Side-chain changes in a minibinder against a peptidase C51 domain

The target, a peptidase C51 domain-containing protein from Oceanicaulis: MTGQELVRRASAHLGQAYQLGAAADLEDPDYAGPWDCADFVSWCVYQTHGLKLGLTVAGHPYSGAWIRWAEDPANAIDLEAAYDTPGAILVRRPHHYGSGHVAISDGQGGTVEARGQRYGVVRARGRGRVWDLAGLPVRAEPPAVLQGADSGRSFSRCAGLGEGYGRTVSPHPAQD

The starting binder, of 64 residues: DYRDRSQGELKSIARFLLKMGFMKPSDVQFERNPAAADDADGDDEVMTDETQRKLFATLDKLAQ

The predicted pose of the binder on its target:
């Protein structure tokens, strides 16, 4: 549900320009580019979910921050599940010919993403491309009966969060 | 040493420096990446040699 709203919001920007290192204003609901990959995902997530995710300590959207966010088991989902989950976030680490990258899964094996200078904001393949990790910024709301009691939270939170990455939220956490 | 990193890694570093204000957009120029043709799973543009030299000069300054 909320993930479909993220995809819908992202799709409203198809065709807008890409710029490496662009400085999108997360607080501007009328911002319309230029985007880099992380600007686009962070802006859409903030405008849709009210979450400041994928940011450096200085508050800039950055693919490295999205990668760190997805490495946290509290945020992570299986990559195959992410392709089928609208609003999941796909991340790629820098590699030989490609910089770090982040995109929004459309839930049907595709993406909406600020892909690159030649493309701008486009729909593209998700499945069949190289992605290293995936995460989900807002999960469907299960009852909170096992929240915090789940033994799956073994990752070092202090080390992962001390660098200005956004925090994980479920639809149920306290108001902070 | 960052001089041994791949083009993709260097481009991601340049993005970071642009975001932080340590490089300006005018410092960065791109050229087509022939190795990332339409079927390649990479970026289709890479930084020019001059951009990489500015990147390394910036990183050297920040390391001091």

The site consisted mostly of target loops, including the stretches around L20, Y62, H95 and R118. The binder laid its first helix across them, with further contacts from two strands and an acidic loop. All structures and outcomes here are model-based predictions, untested by experiment.

The first trial made the change S6Q, at a loop serine that hydrogen-bonded to the backbone of target H95 and rested against H96. Carrying it, the binder was predicted to bind much like the starting design, which remained the current lead. Glutamine only grazed H96, so the serine's hydrogen bond appeared dispensable.

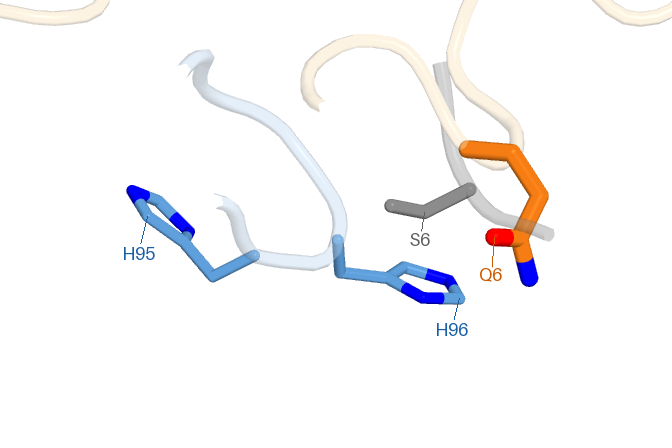
S6Q beside target H95 and H96, with the old side chain gray, the new one orange and target residues blue. Dashes in these pictures mark polar contacts in a single prediction; the description keeps to bonds found in a majority of the models.

D43N neutralized a loop aspartate that formed a salt bridge with target R92, hydrogen-bonded to Y97 and S99, and touched G98. Variant and current lead bound about equally in the model, and the change was dropped. Asparagine merely lay against target Y97 and G98, suggesting that the polar network contributed little overall.

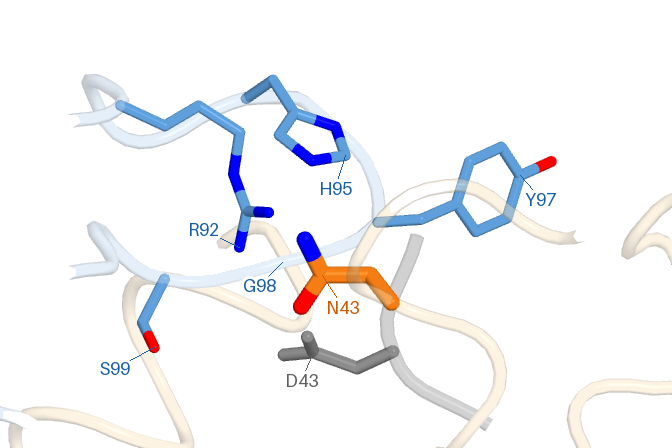
D43N with target R92, H95 and Y97 to S99.

A35E added a charge at a loop position with no lasting target contact. Incorporating it was expected to leave affinity essentially unaltered, and alanine stayed. Glutamate found no steady partner either.

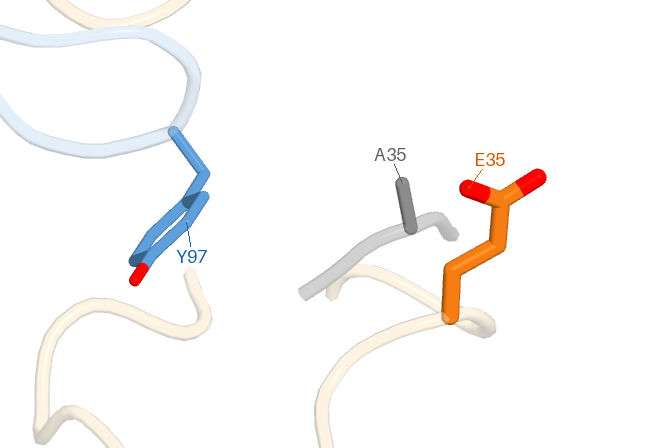
A35E with target Y97.

R15V shortened an arginine in the first helix that lay against target L20 and Y62 and hydrogen-bonded to Y18, S63, S99 and the G100 backbone. This variant was predicted to bind better and became the current lead. The binder shifted, and valine kept only the packing against L20 and Y62. A long, charged side chain may have cost more to accommodate between these hydrophobic residues than its hydrogen bonds repaid.

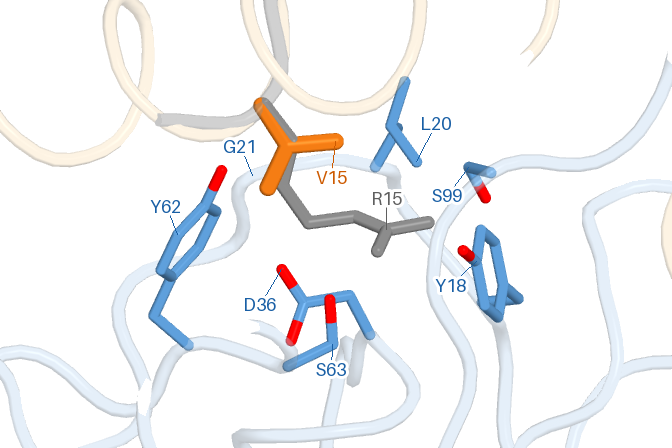
R15V among target Y18, L20, Y62, S63 and S99.

S12P replaced a serine in the same helix that hydrogen-bonded through its backbone to target Y62 and also bonded to the G100 backbone. The variant was computed to bind less tightly than the current lead and was discarded. Proline made no stable contact, the binder moved, and its V15 and F16 left target Y62. Lacking both a hydroxyl and an amide hydrogen, proline probably removed an anchor while straining the helix.

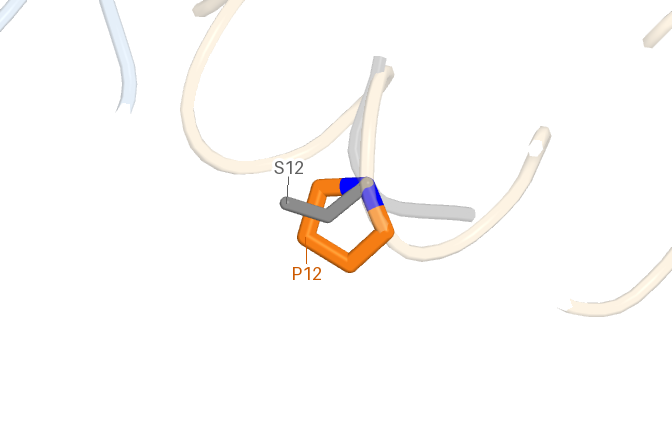
S12P, with the old binder overlaid on the new pose and no target residue near enough to draw.

K19N altered a helix lysine that formed salt bridges with target D36 and D39, hydrogen-bonded to A22, H60 and P61, and lay against G21 and H60. Introduced into the current lead, it produced a predicted loss in binding and was rejected. Asparagine only brushed target G21, and binder S12 lost its hydrogen bonds as the pose changed. The acidic pair evidently called for the reach and positive charge of lysine.

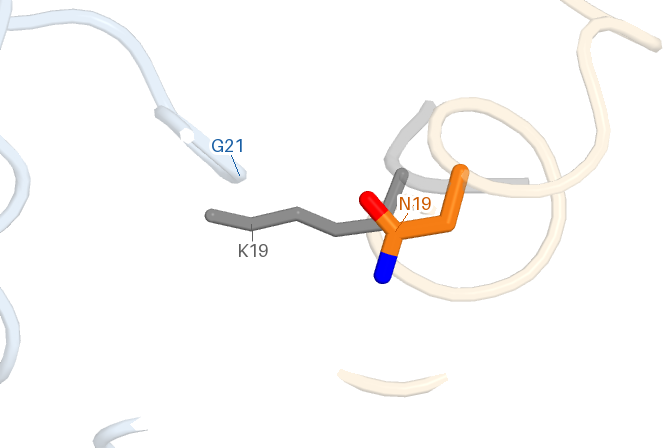
K19N near target G21, with the old binder overlaid on the new pose.

L18P changed the neighboring helix leucine, which packed against target L20 and G21. Carrying it, the binder was predicted to be far weaker, so leucine stayed. Proline scarcely reached G21, the binder shifted, and its S12 and V15 lost contacts with target Y62. Distortion of the helix was a likely cause, beyond the lost packing.

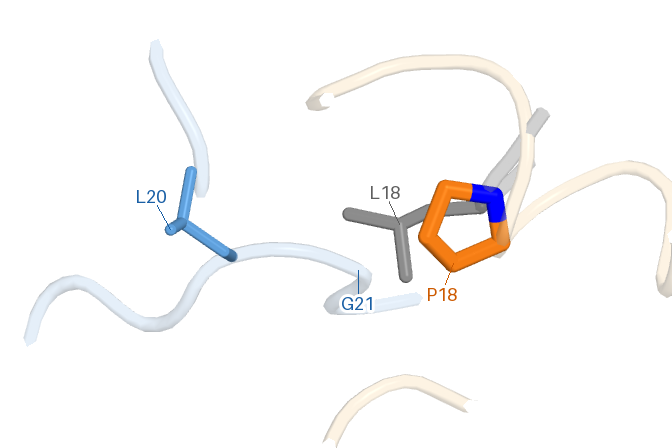
L18P with target L20 and G21.

E45Y replaced a glutamate in the second strand that only skimmed target Y97, Q117 and R118. Set against the current lead, the variant bound about the same in the model and was not kept. Tyrosine likewise just brushed Q117 and R118, apparently gaining little from its ring.

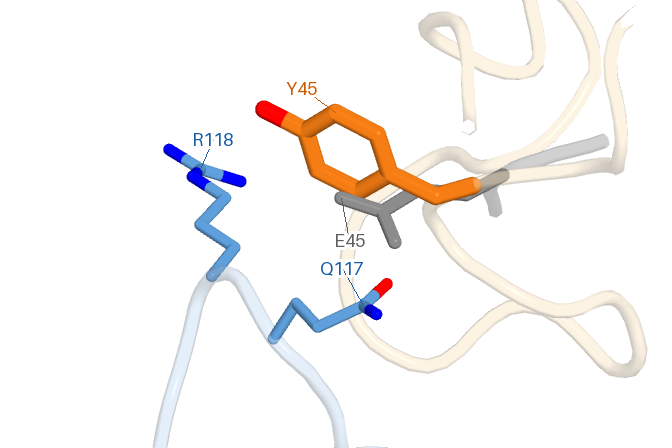
E45Y with target Q117 and R118.

G8Y enlarged a helix glycine whose backbone hydrogen-bonded to those of target H95 and H96. Incorporating it was expected to reduce affinity, and glycine was retained. Tyrosine lay against target P94 and S99, but the backbone bonds vanished, the pose changed, and binder K11 and S12 lost contacts. The ring probably held the helix away from the target loop.

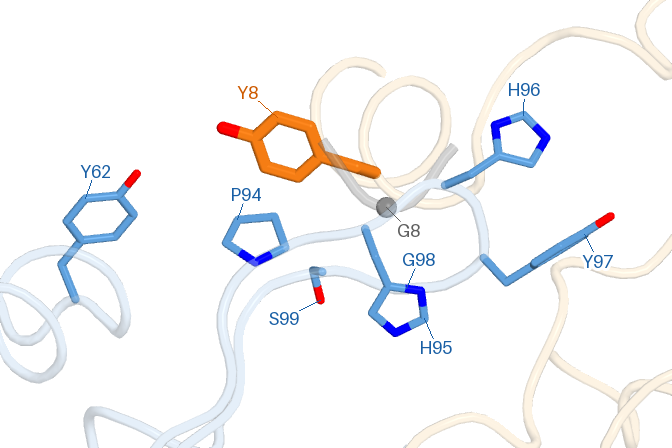
G8Y with target Y62 and P94 to S99.

P25Q changed a loop proline that made only glancing contact with target Q19. This variant was predicted to bind far better and became the current lead. Glutamine settled against Q19 and hydrogen-bonded to the backbones of target L20 and G21. Its flexible amide seemed well suited to exposed backbone groups, to which proline could donate no hydrogen bond.

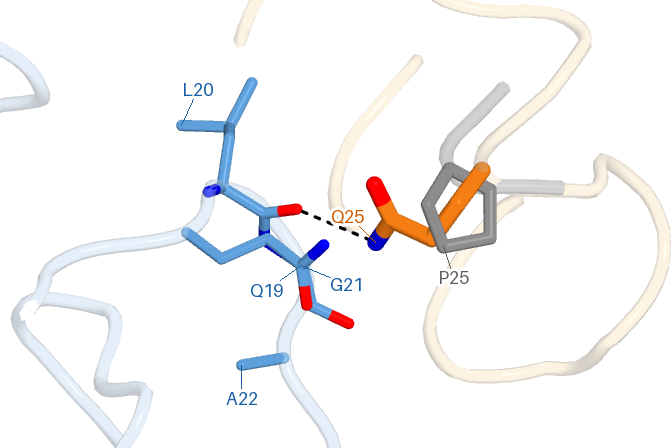
P25Q with target Q19, L20, G21 and A22.

E45W returned to the second-strand glutamate, which now rested against target Q117. The variant was computed to bind less tightly than the current lead and was set aside. Tryptophan packed against target L20 instead, while binder K11 lost its contact there and binder D43 lost its backbone bond to target Y97. Since tyrosine had been tolerated in an earlier lead, the larger ring system may have crowded its neighbors.

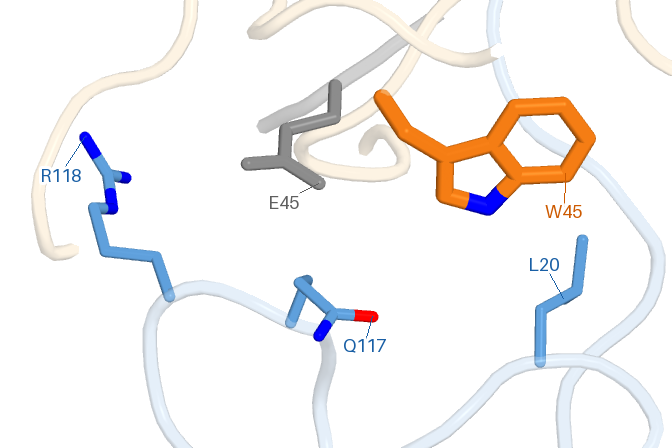
E45W with target L20, Q117 and R118.

F30L altered a first-strand phenylalanine that lay against target L20. Introduced into the current lead, it produced a predicted gain in binding and was carried forward. Leucine kept that contact, while binder Q25, D44 and E45 gained interactions with target Q19, Y119 and Q117, respectively. The smaller hydrophobic side chain perhaps let the surrounding residues settle closer.

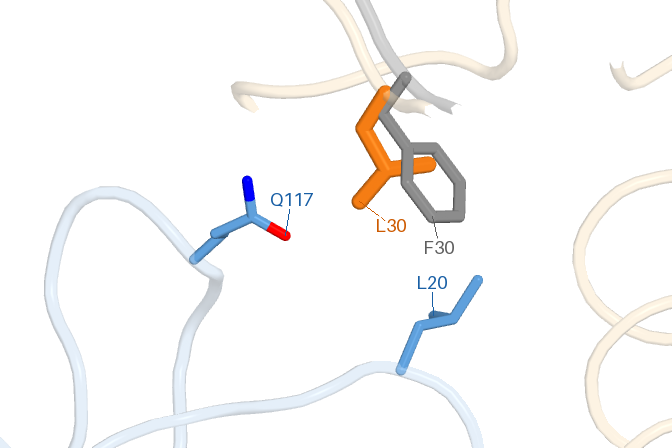
F30L with target L20 and Q117.

G8A added just a methyl group to the helix glycine, whose backbone was bonded to that of target H95. Carrying it, the binder was predicted to be weaker than the current lead, and glycine again stayed. Alanine touched target G98 but lost the hydrogen bond. Together with the tyrosine result, this suggested that the close backbone approach left no room for a side chain.

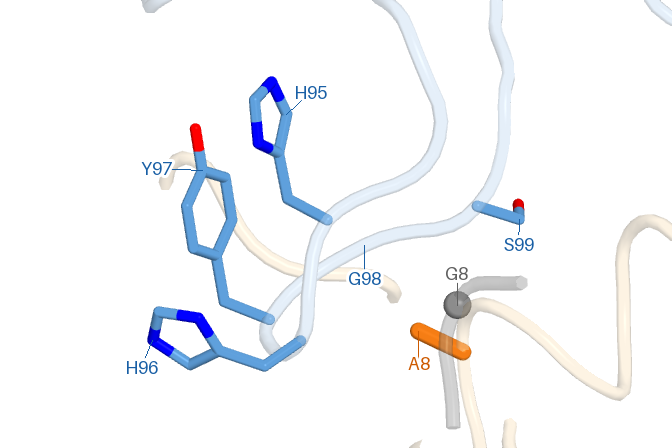
G8A with target H95 to S99.

M20Y replaced a helix methionine that rested on target A58. Variant and current lead were modelled as binding about equally, so methionine remained. Tyrosine packed against target T56, A58 and H60 and hydrogen-bonded to T56. The contacts did not explain why this broader footprint brought no benefit.

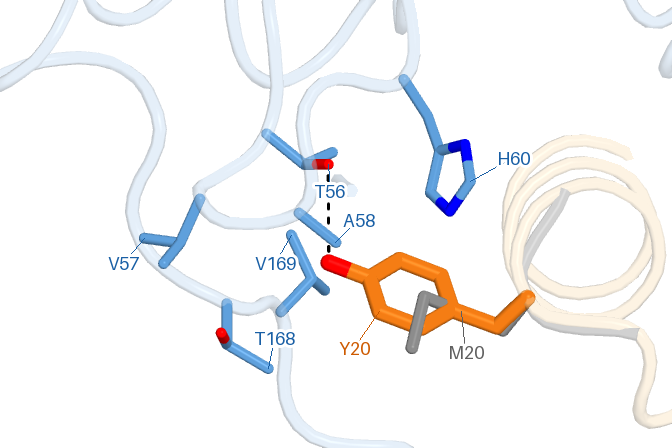
M20Y with target T56, V57, A58 and H60.

D41G removed a loop aspartate side chain that only grazed target V130. Incorporating the change was not expected to alter affinity appreciably, and it was dropped. Glycine made a backbone hydrogen bond to target R92, a gain perhaps offset by a more flexible loop.

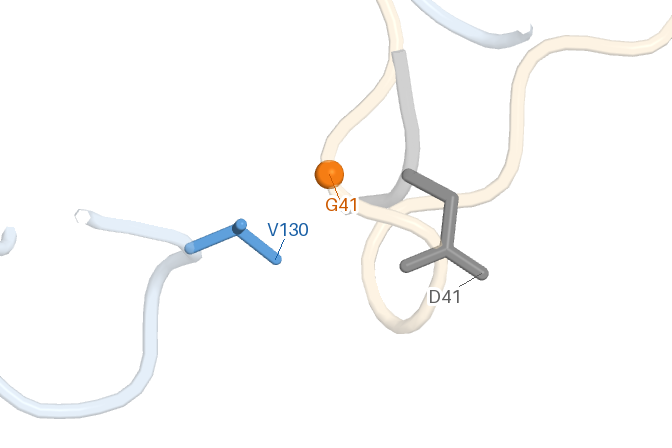
D41G near target V130, with the old binder overlaid on the new pose.

V15Q revisited the helix valine packed against target L20 and Y62. This variant was predicted to bind about as well as the current lead, and valine stayed. Glutamine preserved the packing and added hydrogen bonds to target D36 and S63, while binder D44 lost its salt bridge to target R118. Polarity was thus tolerated here, pointing to size or charge as arginine's drawback.

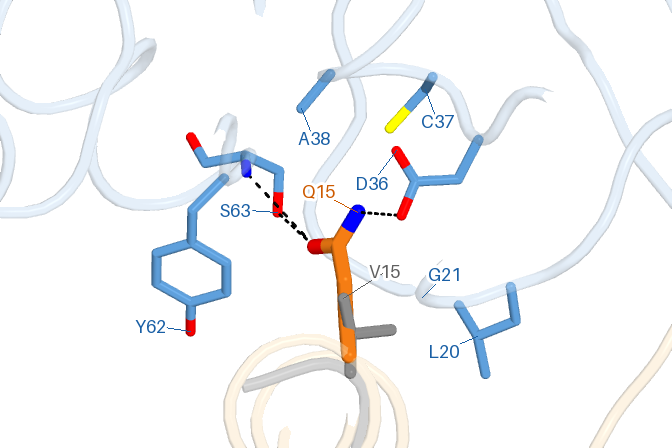
V15Q among target L20, D36, Y62 and S63.

E45Q neutralized the second-strand glutamate, which by then lay against target G116 and Q117 and hydrogen-bonded to the Q117 and R118 backbones. The variant was computed to bind about as tightly as the current lead and was not adopted. Glutamine kept only the Q117 packing, but binder D44 took over the other contacts while giving up its salt bridge to target R118. The neighboring residue apparently compensated.

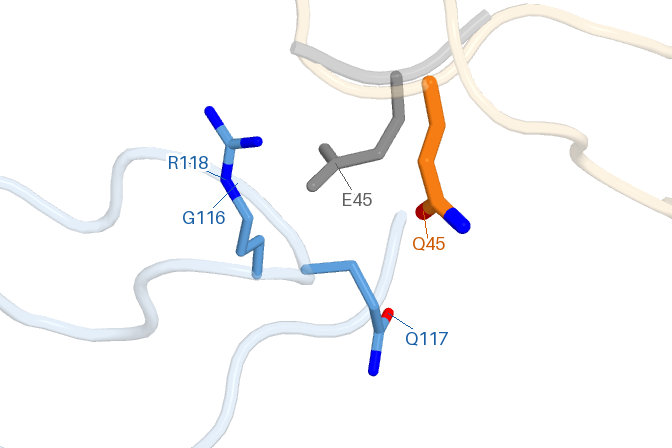
E45Q with target G116, Q117 and R118.

The best design combined R15V, P25Q and F30L. It was predicted to bind far better than the starting binder, through a confidently modelled interface.

Its sequence: DYRDRSQGELKSIAVFLLKMGFMKQSDVQLERNPAAADDADGDDEVMTDETQRKLFATLDKLAQ

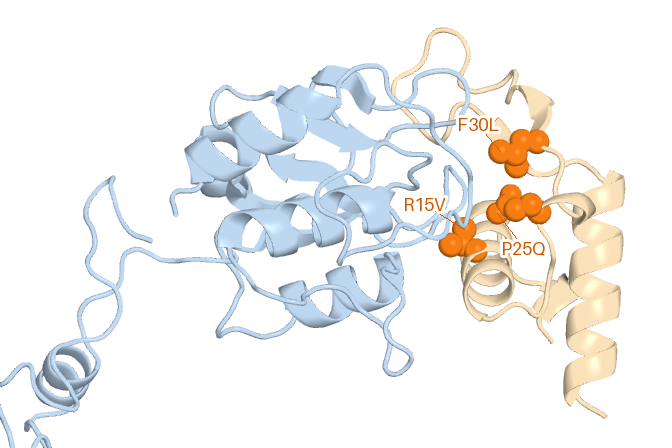
The final complex, with the target pale blue, the binder pale orange and side chains that differ from the start as orange spheres.

For this target, the predictions favored an intact first helix carrying glycine at binder position 8 against the H95 backbone, serine at 12 bonding to Y62 and G100, and lysine at 19 reaching D36 and D39. Around target L20 they favored modest side chains: valine or glutamine over arginine at binder position 15, leucine at 18, and leucine over phenylalanine at 30. The largest predicted gain came from glutamine at 25, bonding to the backbone of target L20 and G21.

The predictions disfavored proline at binder positions 12 and 18, even a small side chain at 8, a short neutral residue at 19, and tryptophan at 45. They were indifferent to the changes tried at 6, 20, 35, 41 and 43, and to tyrosine or glutamine at 45, so an added contact or a lost salt bridge was by itself a poor guide to predicted affinity.